# Substitutions in a nanobody against the UPF0102 protein DCF84_02095

The target was the UPF0102 protein DCF84_02095 from Bacteroidota.

Target sequence: MKHKLGIIGERWAQLYLRQVGIMPIDQNVRYHGSEIDIIGLEKDCLVFIEVKTRRSHRYGWPESAVDSRKQAHMVQVARFYCDDMQWSSPTRFDVIALSLSGHMLSIYHIRDAFYPNLN

Starting nanobody, numbered sequentially along the chain: QVQLQESGGGLVQAGGSLRLSCAASGSISSRSIMGWYRQAPGKQREFVAISIGRRNKYAGSVKGRFTISRDNAKNTVYLQMNSLEPEDTAVYYCNVARDSAEYWGQGTQVTVSA

Every structure and effect described here was computed rather than measured.

## 1. I50V/D99Y/S100K

After I50V/D99Y/S100K, the predicted affinity was lower. Shortening CDR2 residue 50 cost its packing against target I25, leaving only a graze with L41. In CDR3, Y99 and K100 still hydrogen-bonded to target D44 through the backbone, so the lost hydrophobic contact was one possible cause.

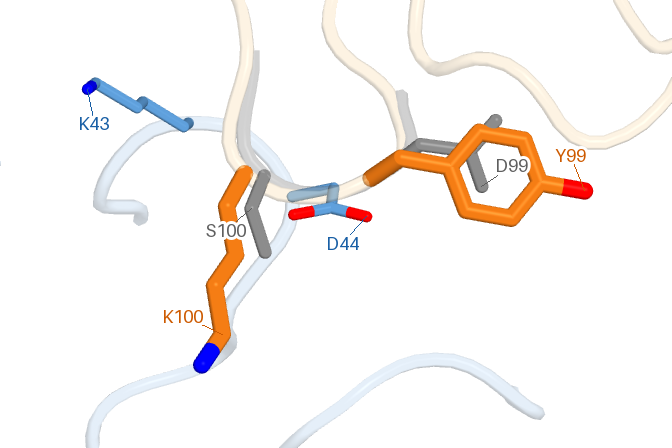
S100K and D99Y beside target K43 and D44, with old side chains gray, new ones orange and target residues blue. Here and below, any dashes link polar atoms that lie close in one sampled model; the text goes by what most predictions agree on, which may be fewer bonds.

## 2. R55L/K57Y/D99H

R55L/K57Y/D99H, applied to the starting sequence, yielded a far looser predicted binder with no reliable docking. In CDR2, R55 had formed a salt bridge with target D84, and K57 with target D26. Leucine and tyrosine cannot pair with these carboxylates ionically, which probably hurt, although D99H may have contributed.

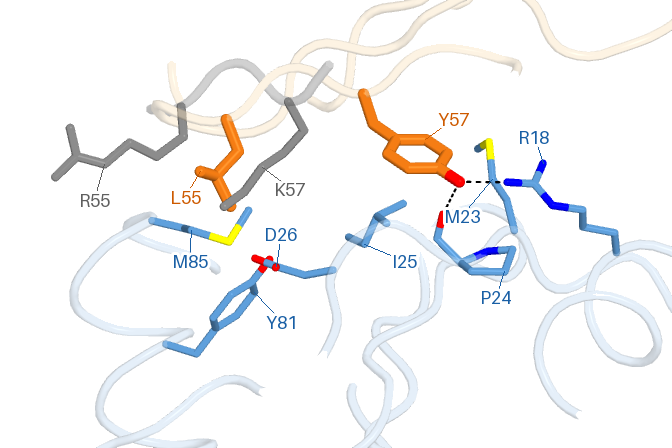
K57Y and R55L, with target residues including I25, D26, Y81 and M85.

## 3. R31G/R98K/D99A

When R31G/R98K/D99A was introduced, modelled binding was weakened. CDR1 residue 31 lost its light touch on target S88 and S89. K98 brushed target D44 as the arginine had, and A99 kept the backbone hydrogen bond to it. These small differences did not clearly explain the drop.

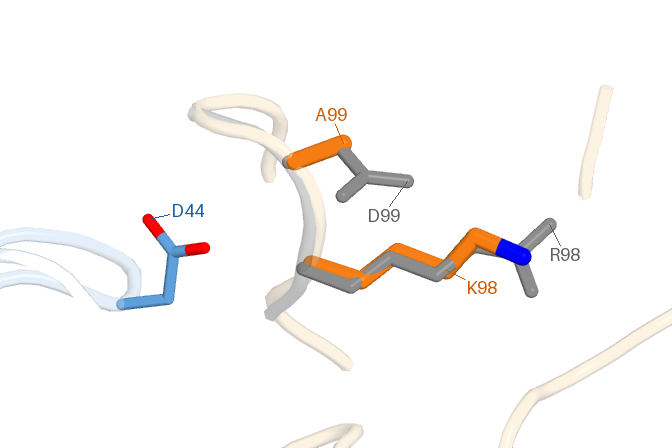
D99A and R98K next to target D44.

## 4. R98Q/S100G/A101E

Against the target, R98Q/S100G/A101E made for a better predicted binder, and this variant became the parent sequence. G100 retained the backbone hydrogen bond to target D44, while Q98 and E101 only skimmed target D44 and K43, respectively. The binder's D99 no longer had its charge close to that of D44, so CDR3 may have settled with less repulsion.

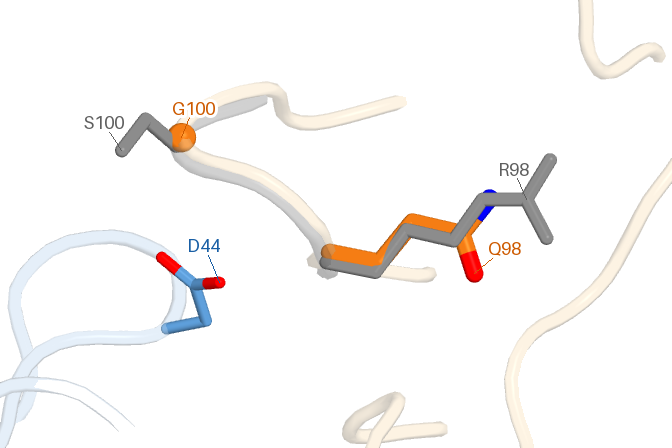
S100G and R98Q next to target D44.

## 5. I52M/G100V/E102K

After I52M/G100V/E102K, the computed affinity was much lower, and the complex could not be modelled with confidence. CDR2 residue I52 had rested on the target's hydrophobic L41, M85 and W87. E102 had lain against target K43, where a lysine might be repelled, but the three effects could not be separated.

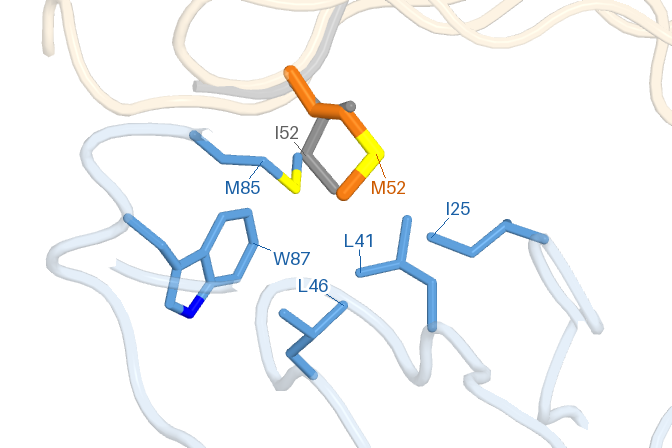
I52M among target I25, L41, L46, M85 and W87.

## 6. I52V/A97E/E102P

I52V/A97E/E102P yielded a far looser predicted binder, again without a dependable pose. Valine was a modest trim at position 52. In CDR3, however, A97 had fitted against target K43 and D44, where glutamate would add bulk and charge beside an acid. Proline at 102 could also have distorted the loop.

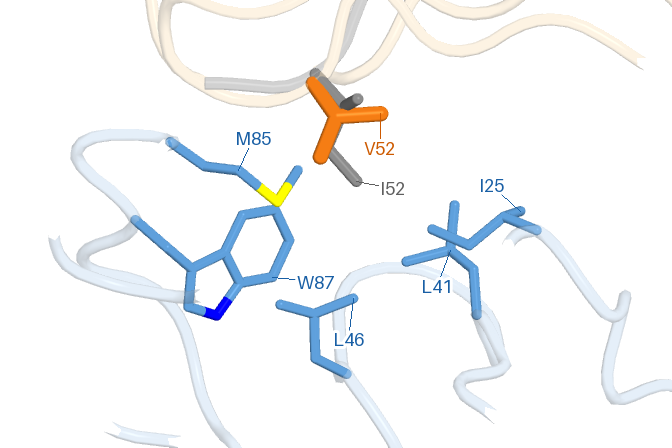
I52V with target I25, L41, L46, M85 and W87.

## 7. G53A/R55K/K57L/G100D

When G53A/R55K/K57L/G100D was introduced into the parent sequence, predicted binding was weakened. A53 made little contact and K55 preserved the salt bridge to target D84, but L57 gave up the one to D26, and D100 put a negative charge near target D44. The binder's R54 also lost its hold on D84. Poorer charge matching probably outweighed a new hydrogen bond from framework Q44 to the backbone of target L15.

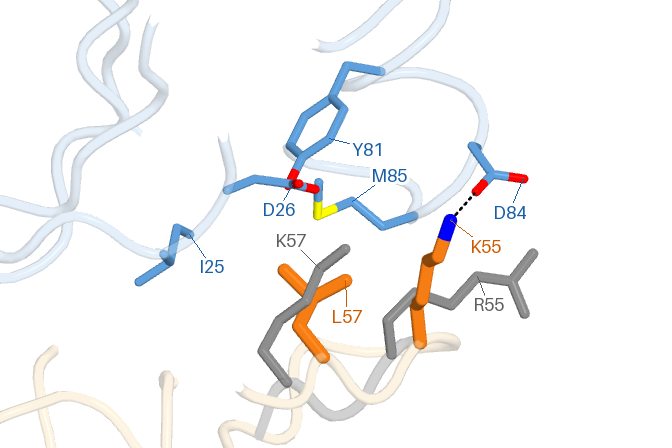
R55K and K57L near target I25, D26, Y81, D84 and M85.

## 8. I33L/R54I/G100S

I33L/R54I/G100S made for an essentially unchanged binder in the prediction, and the parent sequence was kept. In CDR1, L33 covered target L41, D44 and W87 just as isoleucine had. S100 kept the backbone bond to D44. I54 touched only target Q86, dropping the arginine's salt bridge and hydrogen bonds to D84 and M85. The binder's R55 picked up the D84 backbone, perhaps compensating.

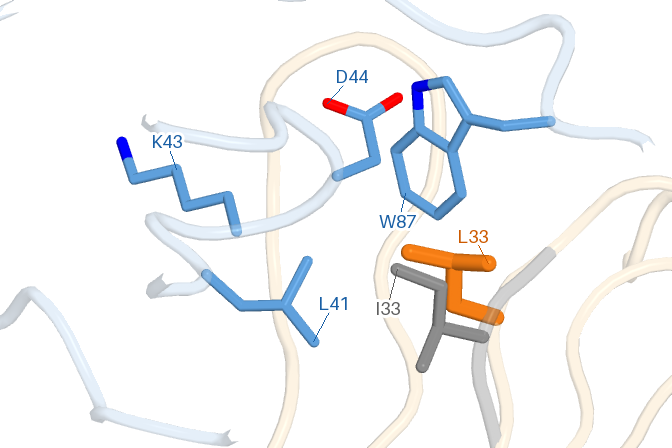
I33L against target L41, K43, D44 and W87.

## 9. R31K/I33V/R54G

After R31K/I33V/R54G, the expected affinity was lower. K31 lacked the hydrogen bond that R31 made to target S89 in the parent sequence, the shorter V33 no longer reached target L41, and G54 made no lasting contact. The decline may have been the sum of these losses.

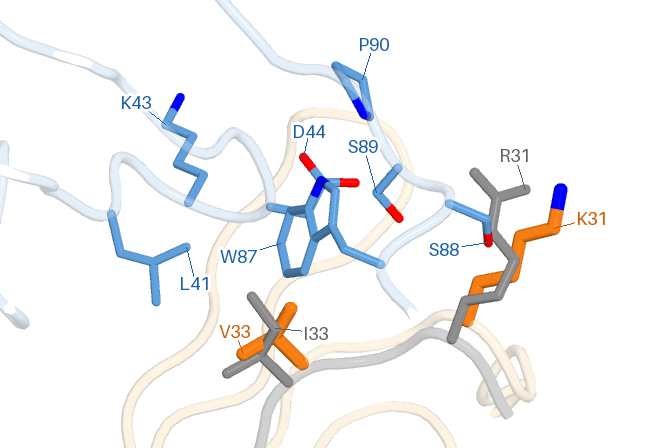
I33V and R31K, with target residues including L41, D44, W87 and S89.

## 10. I50M/R54Y/D99H

Applied to the parent sequence, I50M/R54Y/D99H yielded a looser predicted binder. M50 reached both I25 and L41 on the target, and H99 kept the backbone bond to D44. Y54 retained contacts with target M85 and Q86 but lost D84. That loss had been tolerated in variant 8, so the contacts left the cause unclear.

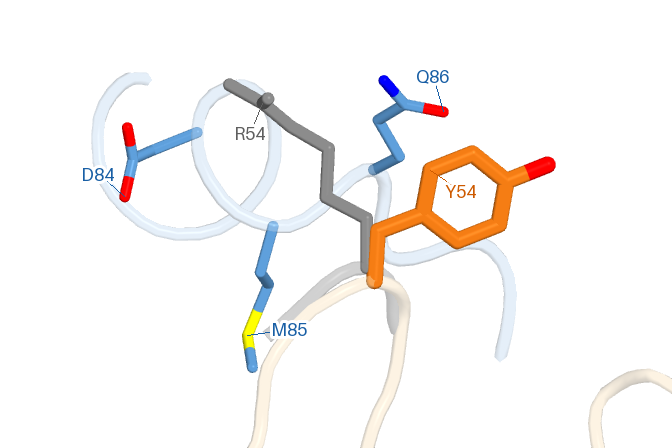
R54Y beside target D84, M85 and Q86.

## 11. S32A/I52A/G53R/R54L

When S32A/I52A/G53R/R54L was introduced, predicted binding improved, making this the new parent sequence. A32 and R53 had no persistent target contact, A52 rested only on target W87, and L54 only on Q86.

The gain may have come from the binder reseating itself. Its I50 moved from target I25 to L41, framework R45 met target M23 as F47 left it, and I33 let go of L41. The binder's R55 now hydrogen-bonded to the backbone of target D84.

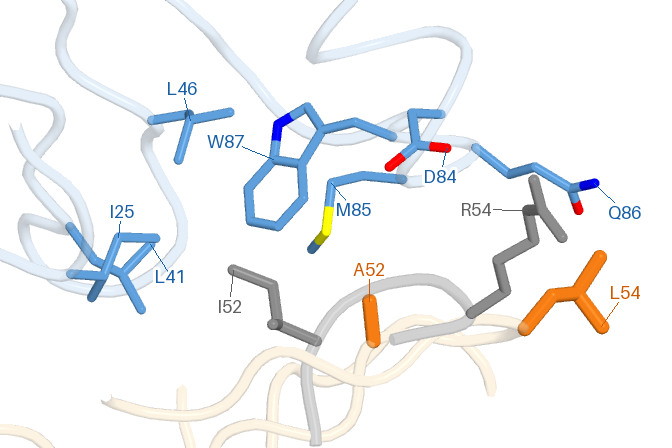
I52A and R54L, with target residues including L41, D84, M85, Q86 and W87.

## 12. I33R/L54Y/D99G/E101K

Against the target, I33R/L54Y/D99G/E101K made for a much worse predicted binder whose placement was uncertain. I33 had packed against target D44 and W87, a site that may not accommodate a long, charged arginine. E101K also put a positive charge near target K43, and D99G may have loosened CDR3.

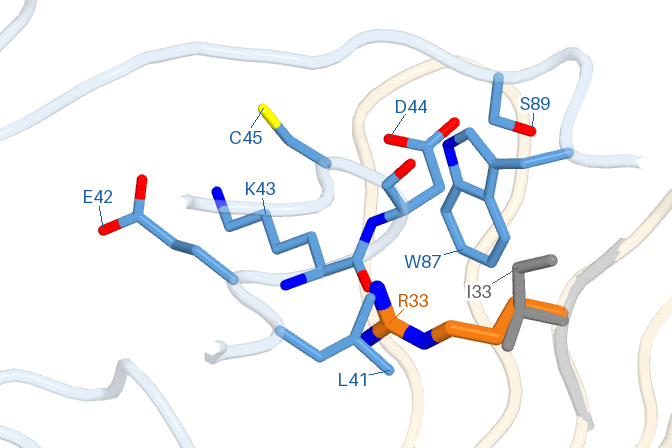
I33R laid onto the parent sequence's pose, near target L41, K43, D44 and W87.

## 13. I33T/Q98R/G100E

After I33T/Q98R/G100E, the modelled affinity was far lower, and no trustworthy complex emerged. Threonine offered less hydrophobic surface for target W87. G100 had hydrogen-bonded through its backbone to target K43 and D44, and glutamate there risked the repulsion suspected in variant 7. Q98R restored an arginine that had been compatible with docking earlier.

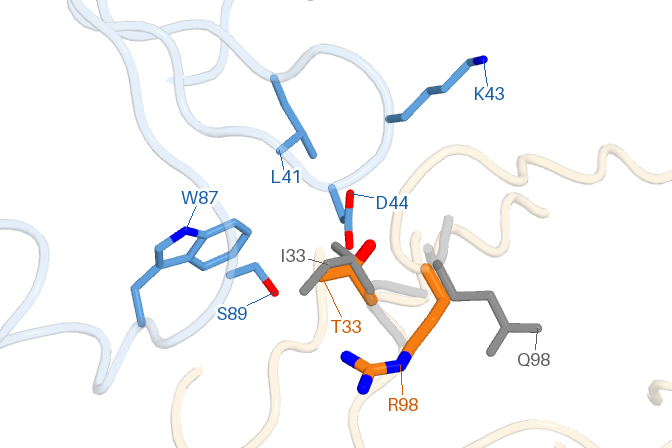
I33T and Q98R, with target L41, K43, D44, W87 and S89.

## 14. I33Y/I50W/E102V

I33Y/I50W/E102V yielded a much looser predicted binder with no well-defined pose. Large aromatics replaced the isoleucines that had sat on target W87 and L41, plausibly crowding that patch. E102V also removed the acidic side chain lying against target K43.

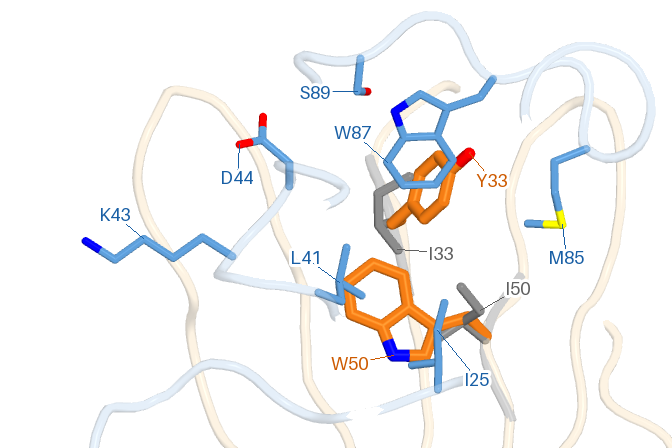
I33Y and I50W laid onto the parent sequence's pose, near target I25, L41, D44 and W87.

## 15. R55S/N56E/E101W

When R55S/N56E/E101W was introduced, computed binding was greatly weakened and the docking became unreliable. R55 had bonded to the backbone of target D84 and lain across M85 and Q86, a reach serine probably could not match. N56 and E101 had made only glancing contacts, though added charge or bulk there could also have mattered.

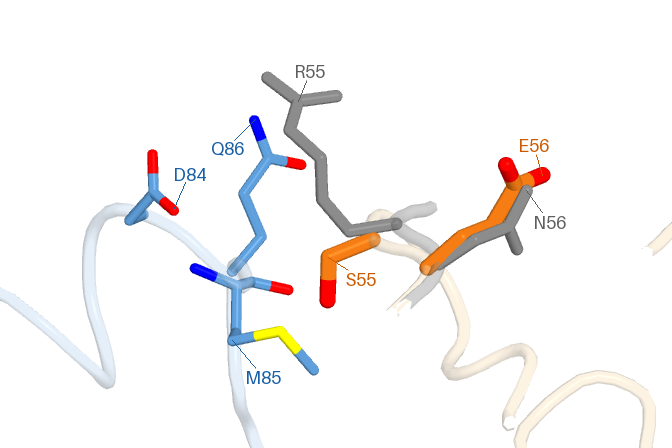
R55S and N56E laid onto the parent sequence's pose, beside target D84, M85 and Q86.

## 16. R55N/K57R/A97N

R55N/K57R/A97N made for a far worse predicted binder, with no convincing pose. Position 55 again lost its long, basic side chain. K57 had packed on target M85 and paired with D26, and arginine kept the charge but changed the shape. Asparagine at 97 may have crowded target K43 and D44.

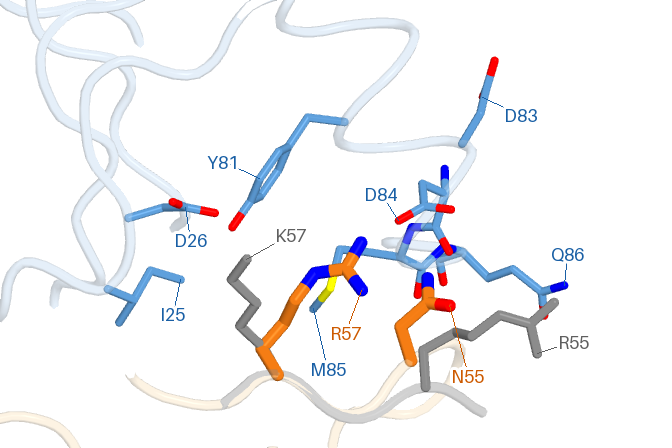
K57R and R55N laid onto the parent sequence's pose, near target D26, D84, M85 and Q86.

## 17. A52T/L54R/E102S

After A52T/L54R/E102S, the predicted affinity was higher, and the variant was carried forward. T52 still rested on target W87, and S102 on K43. The restored R54 merely grazed target Q86, without regaining its salt bridge to D84. The contacts offered no clear reason for the gain.

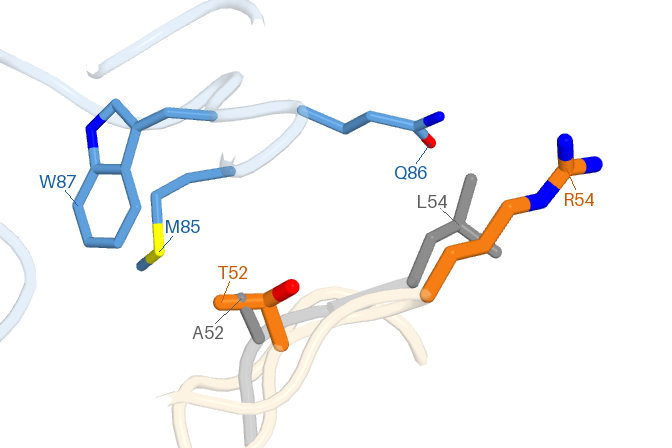
A52T and L54R beside target M85, Q86 and W87.

## What the target wants from a binder

Variant 17 was the best overall, with a confidently modelled interface and far better predicted binding than the start. It carried S32A/I52T/G53R/R98Q/S100G/A101E/E102S.

Final sequence: QVQLQESGGGLVQAGGSLRLSCAASGSISSRAIMGWYRQAPGKQREFVAISTRRRNKYAGSVKGRFTISRDNAKNTVYLQMNSLEPEDTAVYYCNVAQDGESYWGQGTQVTVSA

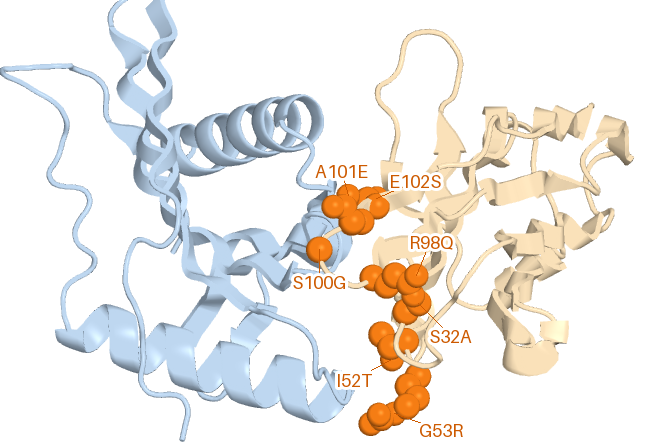
The final complex, with the target pale blue, the binder pale orange and side chains that differ from the start as orange spheres.

Substitutions always came in groups, so preferences at single positions remain inferences. The predictions favored medium-sized aliphatic residues over the target's hydrophobic patch: isoleucine or leucine at binder position 33 against W87, and isoleucine at 50 against L41. Alanine or threonine sufficed at 52. The framework extended this surface, with Y37 and R45 on target M23, F47 on I25, and Q44 on L15 and R18.

In CDR2, the predictions favored R55 against target D84 to Q86, and K57 paired with target D26. Every variant that changed either fared worse, whereas the salt bridge from binder position 54 was dispensable.

CDR3 held the target's K43 and D44 loop through backbone hydrogen bonds and close packing. The favored residues were alanine at 97, glycine or serine at 100, and serine or glutamate at 102. D99 was also worth keeping despite its charge, since no variant replacing it improved.

The predictions argued against aromatics at 33 and 50, polar or charged residues at 33, short or uncharged side chains at 55, larger residues at 97, and acids at 97 or 100 beside target D44.